# Varying a minibinder against a TrmB-like regulator

The target is a halobacterial protein containing the N-terminal domain of the transcription regulator TrmB.

Target sequence: MSTTDNTPLSRKRLHSVFEQLANDRKLDILGYAAEHGQFPVTDLKDEFGFPHTTAHEYCRDLAEAGLLYREKGKPAVYSPVDFDIHLSLDAISTAVAAESETVDYMLAEYGDGIVEEVLDIWERVDAGELTYREASANLEMTHADFLRLAAELELFDR

The starting minibinder, 66 residues long: SSSFSFSLHIRFRDVLRHAYREGRRDPEVRRRYLEFFRLIPDLLRGGGPFFRAASFSLSVEVTFHN

In silico complex, binder last:
Amino acid sequence: MSTTDNTPLSRKRLHSVFEQLANDRKLDILGYAAEHGQFPVTDLKDEFGFPHTTAHEYCRDLAEAGLLYREKGKPAVYSPVDFDIHLSLDAISTAVAAESETVDYMLAEYGDGIVEEVLDIWERVDAGELTYREASANLEMTHADFLRLAAELELFDR
Amino acid sequence: SSSFSFSLHIRFRDVLRHAYREGRRDPEVRRRYLEFFRLIPDLLRGGGPFFRAASFSLSVEVTFHN
Repeated sequence: MSTTDNTPLSRKRLHSVFEQLANDRKLDILGYAAEHGQFPVTDLKDEFGFPHTTAHEYCRDLAEAGLLYREKGKPAVYSPVDFDIHLSLDAISTAVAAESETVDYMLAEYGDGIVEEVLDIWERVDAGELTYREASANLEMTHADFLRLAAELELFDR
Repeated sequence: SSSFSFSLHIRFRDVLRHAYREGRRDPEVRRRYLEFFRLIPDLLRGGGPFFRAASFSLSVEVTFHN
């Protein structure tokens, strides 16, 4: 009878897991384990040409992150850990960029890059380098449309 | 304002095996997996300025099968 650990990982543990997965040599080790099952460290030296100390360090790091099982022995052997990742995205959107008629209008009138351009020039407005009218003129927007888009992007409340 | 939720369940043994097999044949496949795994920590820290116009949270749960 198998048991499943349902306790959510802490944010720190999650960062650690994905940092391991994002390492190219460690991803190779995990792929090897998934394909071939249990293995000694010497398999990694033969398969990937890793230096002896490096191969041991990578397997230790992966085992400490819970991504490999380590079985004591001479030599020690490692085996894959089965795991699932469940991604949940919860959004409470006051954001206008994803579902905004105003943003859709501005993209149609001024091009696909206009939101980025307004965000970029806003830093100069905030620094006092440009007035709103100067910023809108630089972007070739009407003053009204510039102010409307800035309001939609919530730039005035910064 | 509006709210929505989306969930994705990934069985990682099959993903890791695919990355290994196909990454050996095509380095671009391997690069794309690495880019995906590098993205997740950034999203957990709260994304870029444009995504911050939308209030959202990303939850990641890892289930180990002992």

The site combined a target strand, F83 to I92, with a helical surface carrying nonpolar F18, L21 and L27 and acidic D24, D28 and E35. The binder paired its own strands with the former and laid helices across the latter.

Every structure here was predicted, and every binding outcome was inferred from those models rather than measured. Each step mutated the best design so far, the incumbent.

## 1. R17I

In binder helix 1, R17 touched target A34, hydrogen-bonded to its backbone and formed a salt bridge with E35. Owing to R17I, the complex was predicted to weaken. No reliable pose emerged, but isoleucine can make neither polar contact, which may explain the loss.

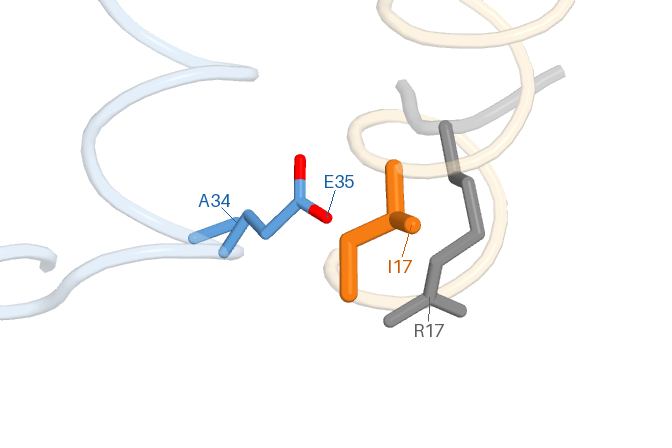
R17I beside target A34 and E35, with the old side chain gray, the new one orange and target residues blue. The close-ups each come from a single predicted structure, whose polar contacts are dashed; the description keeps to bonds found in a majority of the models.

## 2. R17W

The same arginine, against target A34 and E35, next became tryptophan. This left the modelled hold looser than the incumbent's, again without a trustworthy pose. Both a branched and an aromatic replacement fell short, suggesting that arginine's charge and hydrogen bonding mattered. R17 stayed.

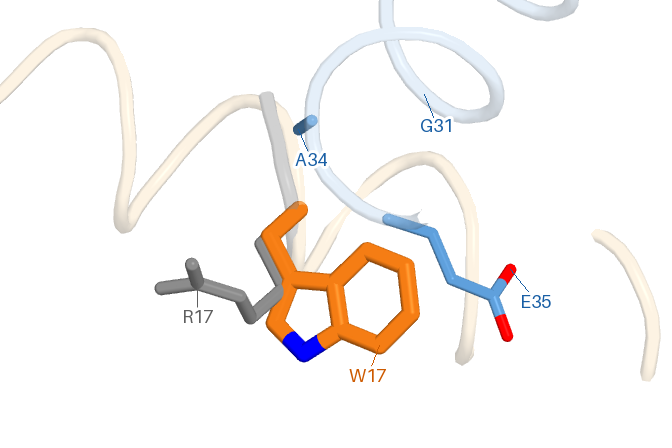
R17W with target G31, A34 and E35.

## 3. P41R

P41, in binder helix 2, rested on target F18. For the P41R variant, predicted binding improved, and it became the incumbent. Arginine reached target H15, E19 and A22 as well as F18, while binder L44 settled against H15 and F18. The longer side chain probably covered more surface, and removing proline may have steadied the helix.

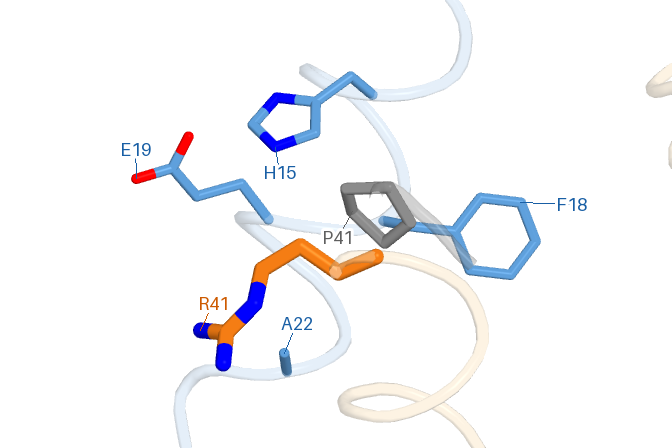
P41R with target H15, F18, E19 and A22.

## 4. H9R

On binder strand 1, H9 hydrogen-bonded to target D84 and lay against both D84 and H86. H9R gave a design predicted to be on par with the incumbent, so histidine stayed. Arginine made a salt bridge with D84 and a hydrogen bond to H86, apparently an even exchange.

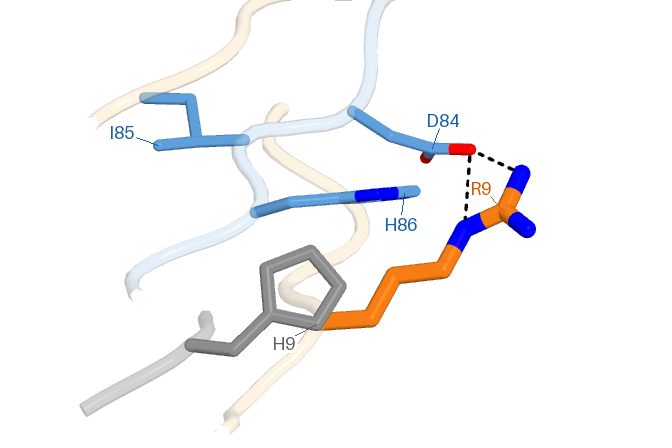
H9R with target D84, I85 and H86.

## 5. S59W

S59, on binder strand 2, paired through its backbone with target S88. With S59W, the modelled complex held together much as before, and the mutation was dropped. Tryptophan kept the pairing and leaned on S88, but a small polar partner probably offered its ring little to bury.

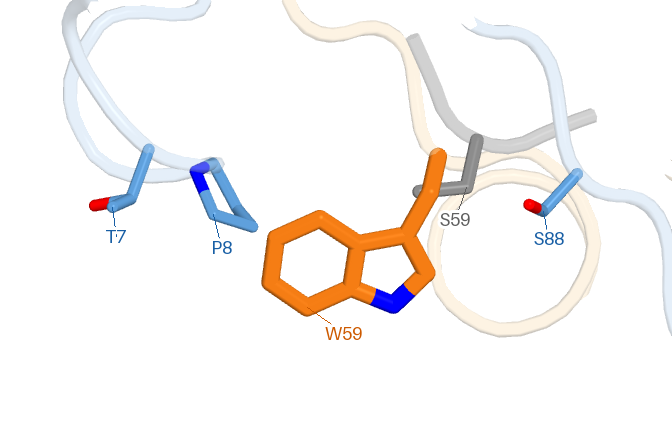
S59W near target T7, P8 and S88, with the old binder laid onto the new pose.

## 6. R30T

R30, in binder helix 2, hydrogen-bonded to the backbone of target D24 and formed a salt bridge with D28. R30T left the predicted hold about as it was and was not kept. Threonine made no lasting target contact, so those polar links seemed dispensable.

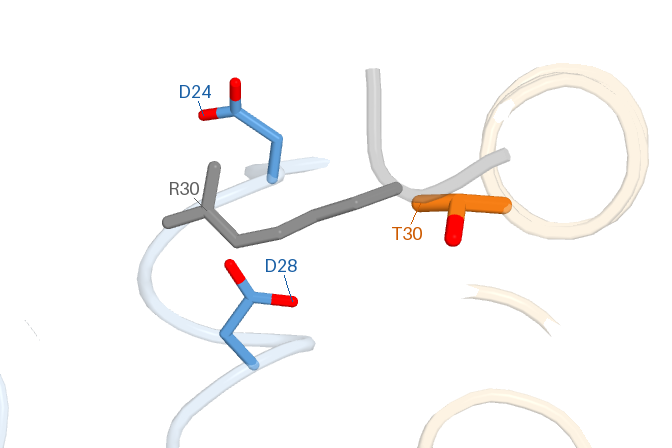
R30T with target D24 and D28.

## 7. L34R and F50R

L34, in binder helix 2, sat against target A22, D24 and L27, while F50, in helix 3, grazed target L153. With both changed to arginine, predicted binding deteriorated, and the incumbent stood.

R34 formed a salt bridge with D24 but left A22 and L27, and R50 found no stable partner. Binder R17 also lost its bridge to target E35. Giving up nonpolar packing may have outweighed the new charge pair, though neither mutation was tried alone.

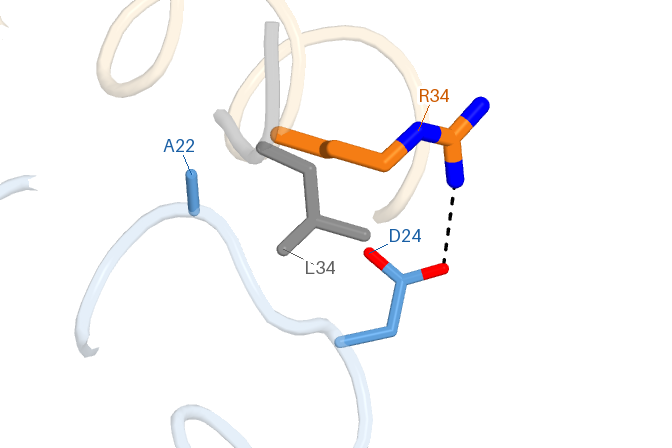
L34R near target A22 and D24, with the old binder laid onto the new pose.

## 8. F12M

F12, in binder helix 1, nestled among target L21, F83 and I85, with a backbone hydrogen bond to F83. F12M made what was predicted to be a better binder, and it was carried forward.

Methionine kept those contacts. Elsewhere, binder I10 gained packing against target I85 and binder R45 a salt bridge to target E19, though binder R13 lost contacts. A flexible side chain may have fitted this hydrophobic patch more easily than a rigid ring.

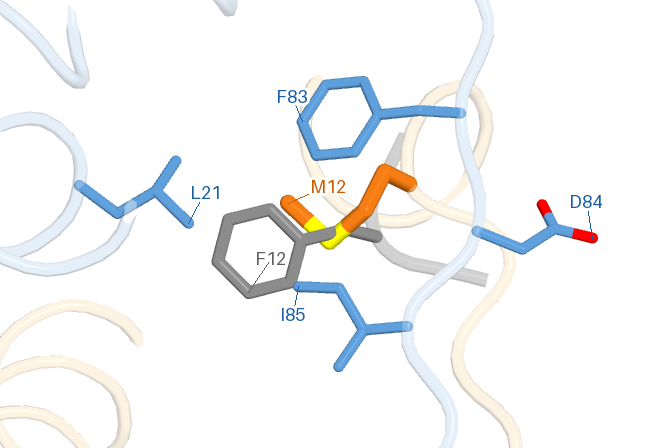
F12M with target L21, F83, D84 and I85.

## 9. S55G

S55, in the loop before binder strand 2, shared a backbone hydrogen bond with target I92. Owing to S55G, the modelled complex strengthened, giving a new incumbent. That bond remained, binder F51 met target L89, and binder R13 recovered its salt bridge to target D82. Glycine's backbone freedom perhaps let the loop sit more comfortably.

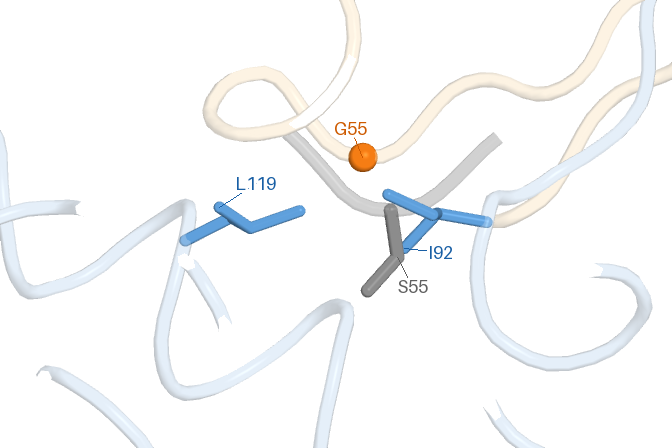
S55G near target I92 and L119, with the old binder laid onto the new pose.

## 10. S5K and R38V

S5, on binder strand 1, touched target D90. R38, in helix 2, lay against target A22 and hydrogen-bonded to its backbone. Together, S5K and R38V left the computed hold roughly unchanged, and neither was kept.

Lysine only brushed target L89 and D90, while valine still touched A22 without the hydrogen bond. Added packing by binder L16 and L34 may have offset the losses.

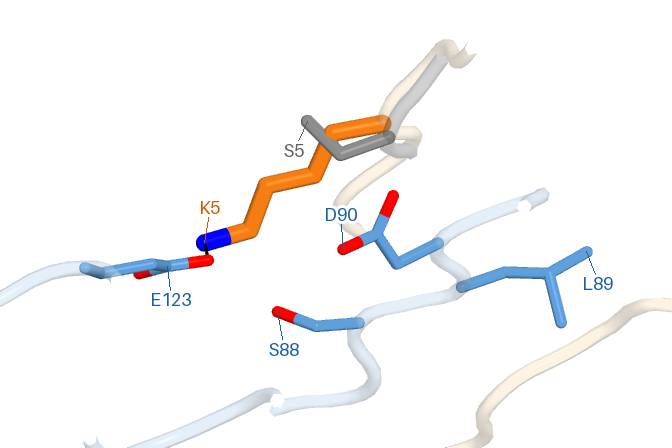
S5K near target S88, L89, D90 and E123, with the old binder laid onto the new pose.

## 11. E61S

E61, on binder strand 2, paired with the backbone of target H86. For the E61S variant, binding was expected to persist about unchanged, so the incumbent stayed. Serine made the same backbone bond, suggesting that the glutamate side chain contributed little.

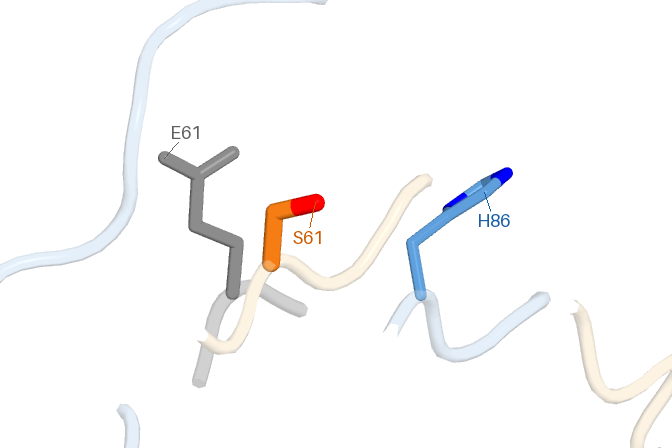
E61S with target H86.

## 12. L8W

L8, on binder strand 1, met target L87 through both backbone pairing and packing. With L8W, the binder was predicted to roughly match the incumbent, and leucine stayed. Tryptophan kept both contacts and reached target L89, but the added bulk apparently brought no net benefit.

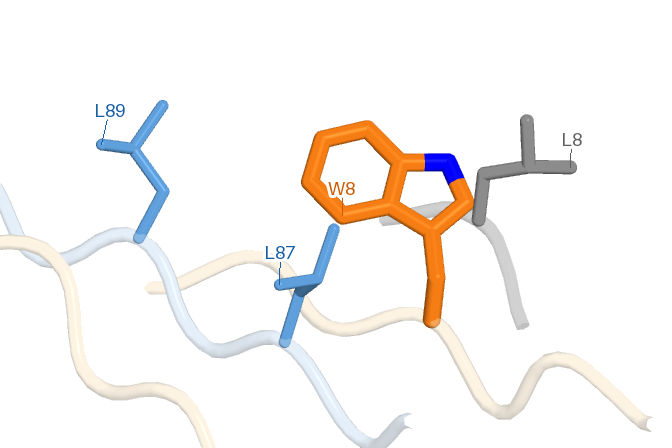
L8W with target L87 and L89.

## 13. G46Y

G46, in the loop after binder helix 2, lay at the edge of contact with target R11. After G46Y, the predicted complex was about as stable as before, and glycine was retained. Tyrosine found no consistent target partner, probably explaining the lack of effect.

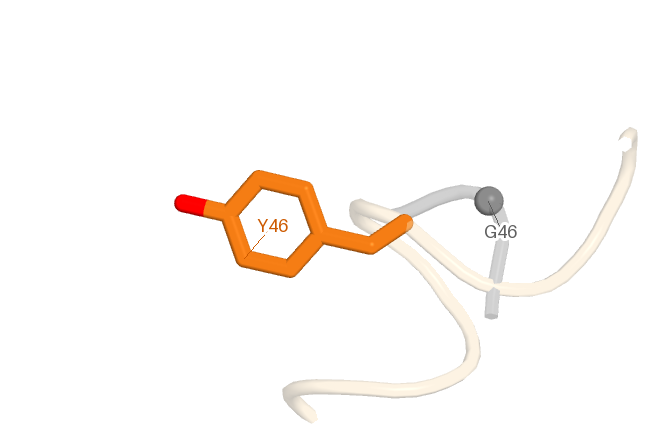
G46Y, with the old binder laid onto the new pose and no target residue near enough to draw.

## 14. I10L and G48L

I10, on binder strand 1, paired with and pressed against target I85, while G48, in helix 3, had no regular target contact. I10L and G48L left the predicted hold tighter, and both entered the incumbent.

L10 kept the I85 contacts, and L48 still lacked a partner. Binder F37 gained contact with target A22, and binder R45 switched its salt bridge from target E19 to E116. Contacts at the mutated positions did not explain the gain, and neither mutation could be credited alone.

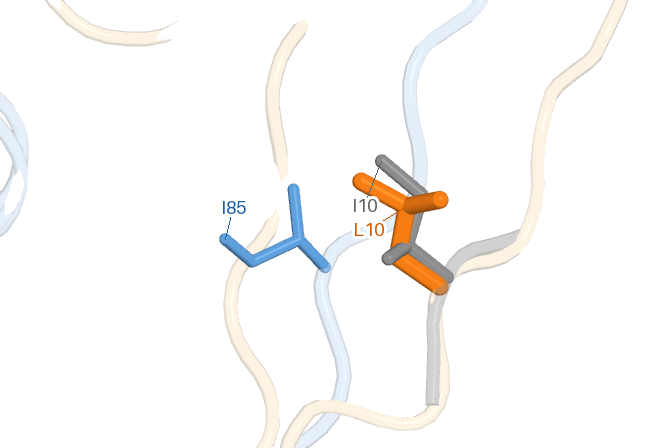
I10L near target I85, with the old binder laid onto the new pose.

## 15. L16I

L16, in binder helix 1, rested against target L30 and F83. For the L16I variant, computed binding stayed about level, and the mutation was set aside. Isoleucine touched the same residues, so this patch seemed to accept either shape.

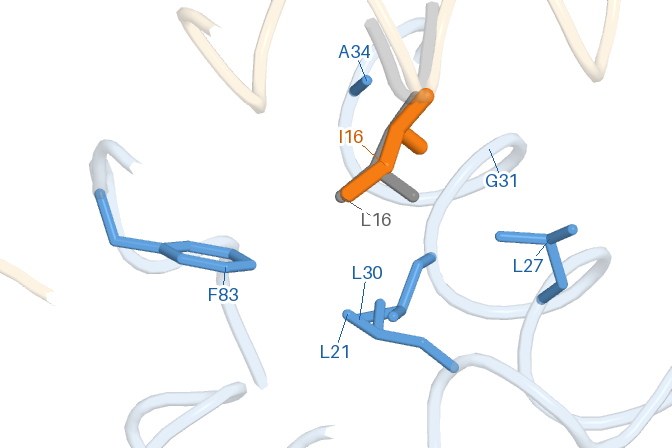
L16I with target L21, L27, L30, G31, A34 and F83.

## 16. L44Y

L44, in binder helix 2, covered target L14, H15 and F18, and its backbone hydrogen-bonded to target R11. L44Y yielded a binder predicted to be comparable to the incumbent, which stayed.

Tyrosine lay against target R11, L14 and H15 and made a backbone hydrogen bond to target R158, but left F18. Binder L8, R41 and V60 also lost some packing, so gains and losses plausibly cancelled.

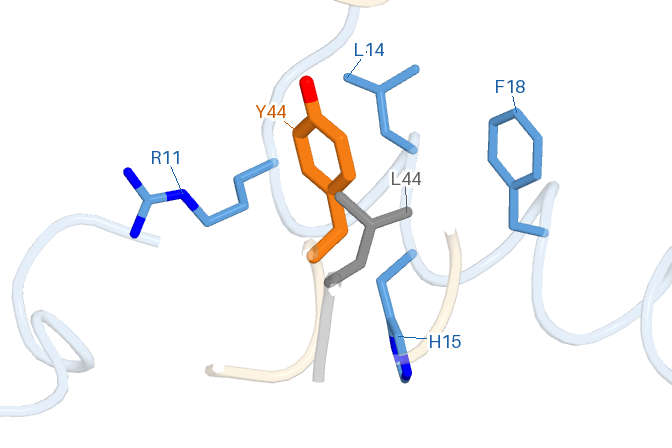
L44Y with target R11, L14, H15 and F18.

## What this target wants from a binder

The best design carried P41R, F12M, S55G, I10L and G48L. It was predicted to bind far better than the start, with a confidently modelled interface.

Final sequence: SSSFSFSLHLRMRDVLRHAYREGRRDPEVRRRYLEFFRLIRDLLRGGLPFFRAAGFSLSVEVTFHN

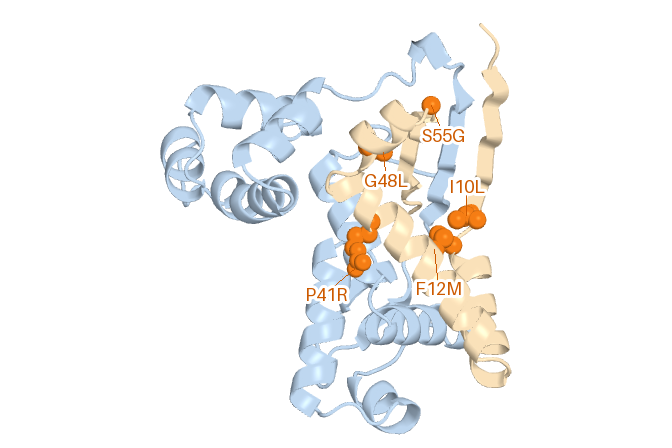
The final complex, with the target pale blue, the binder pale orange and side chains that differ from the start as orange spheres.

The predictions favored backbone pairing along both sides of the target strand, through binder residues 4 to 10 and 55 to 65. Larger side chains at binder positions 8, 9 and 59 earned nothing extra, whereas glycine suited loop position 55.

Nonpolar binder residues supplied much of the packing: methionine at 12 against target L21, F83 and I85, leucine or isoleucine at 16, and L34, F37, L44 and V60 against the target's helical surface. Leucines at 10 and 48 were favored as a pair. Arginine was preferred at binder position 17, facing target E35, and over proline at 41, across target H15 to A22, but was optional at 30.

The models argued against replacing binder R17 with a hydrophobic residue, and against putting arginine at 34 and 50 together.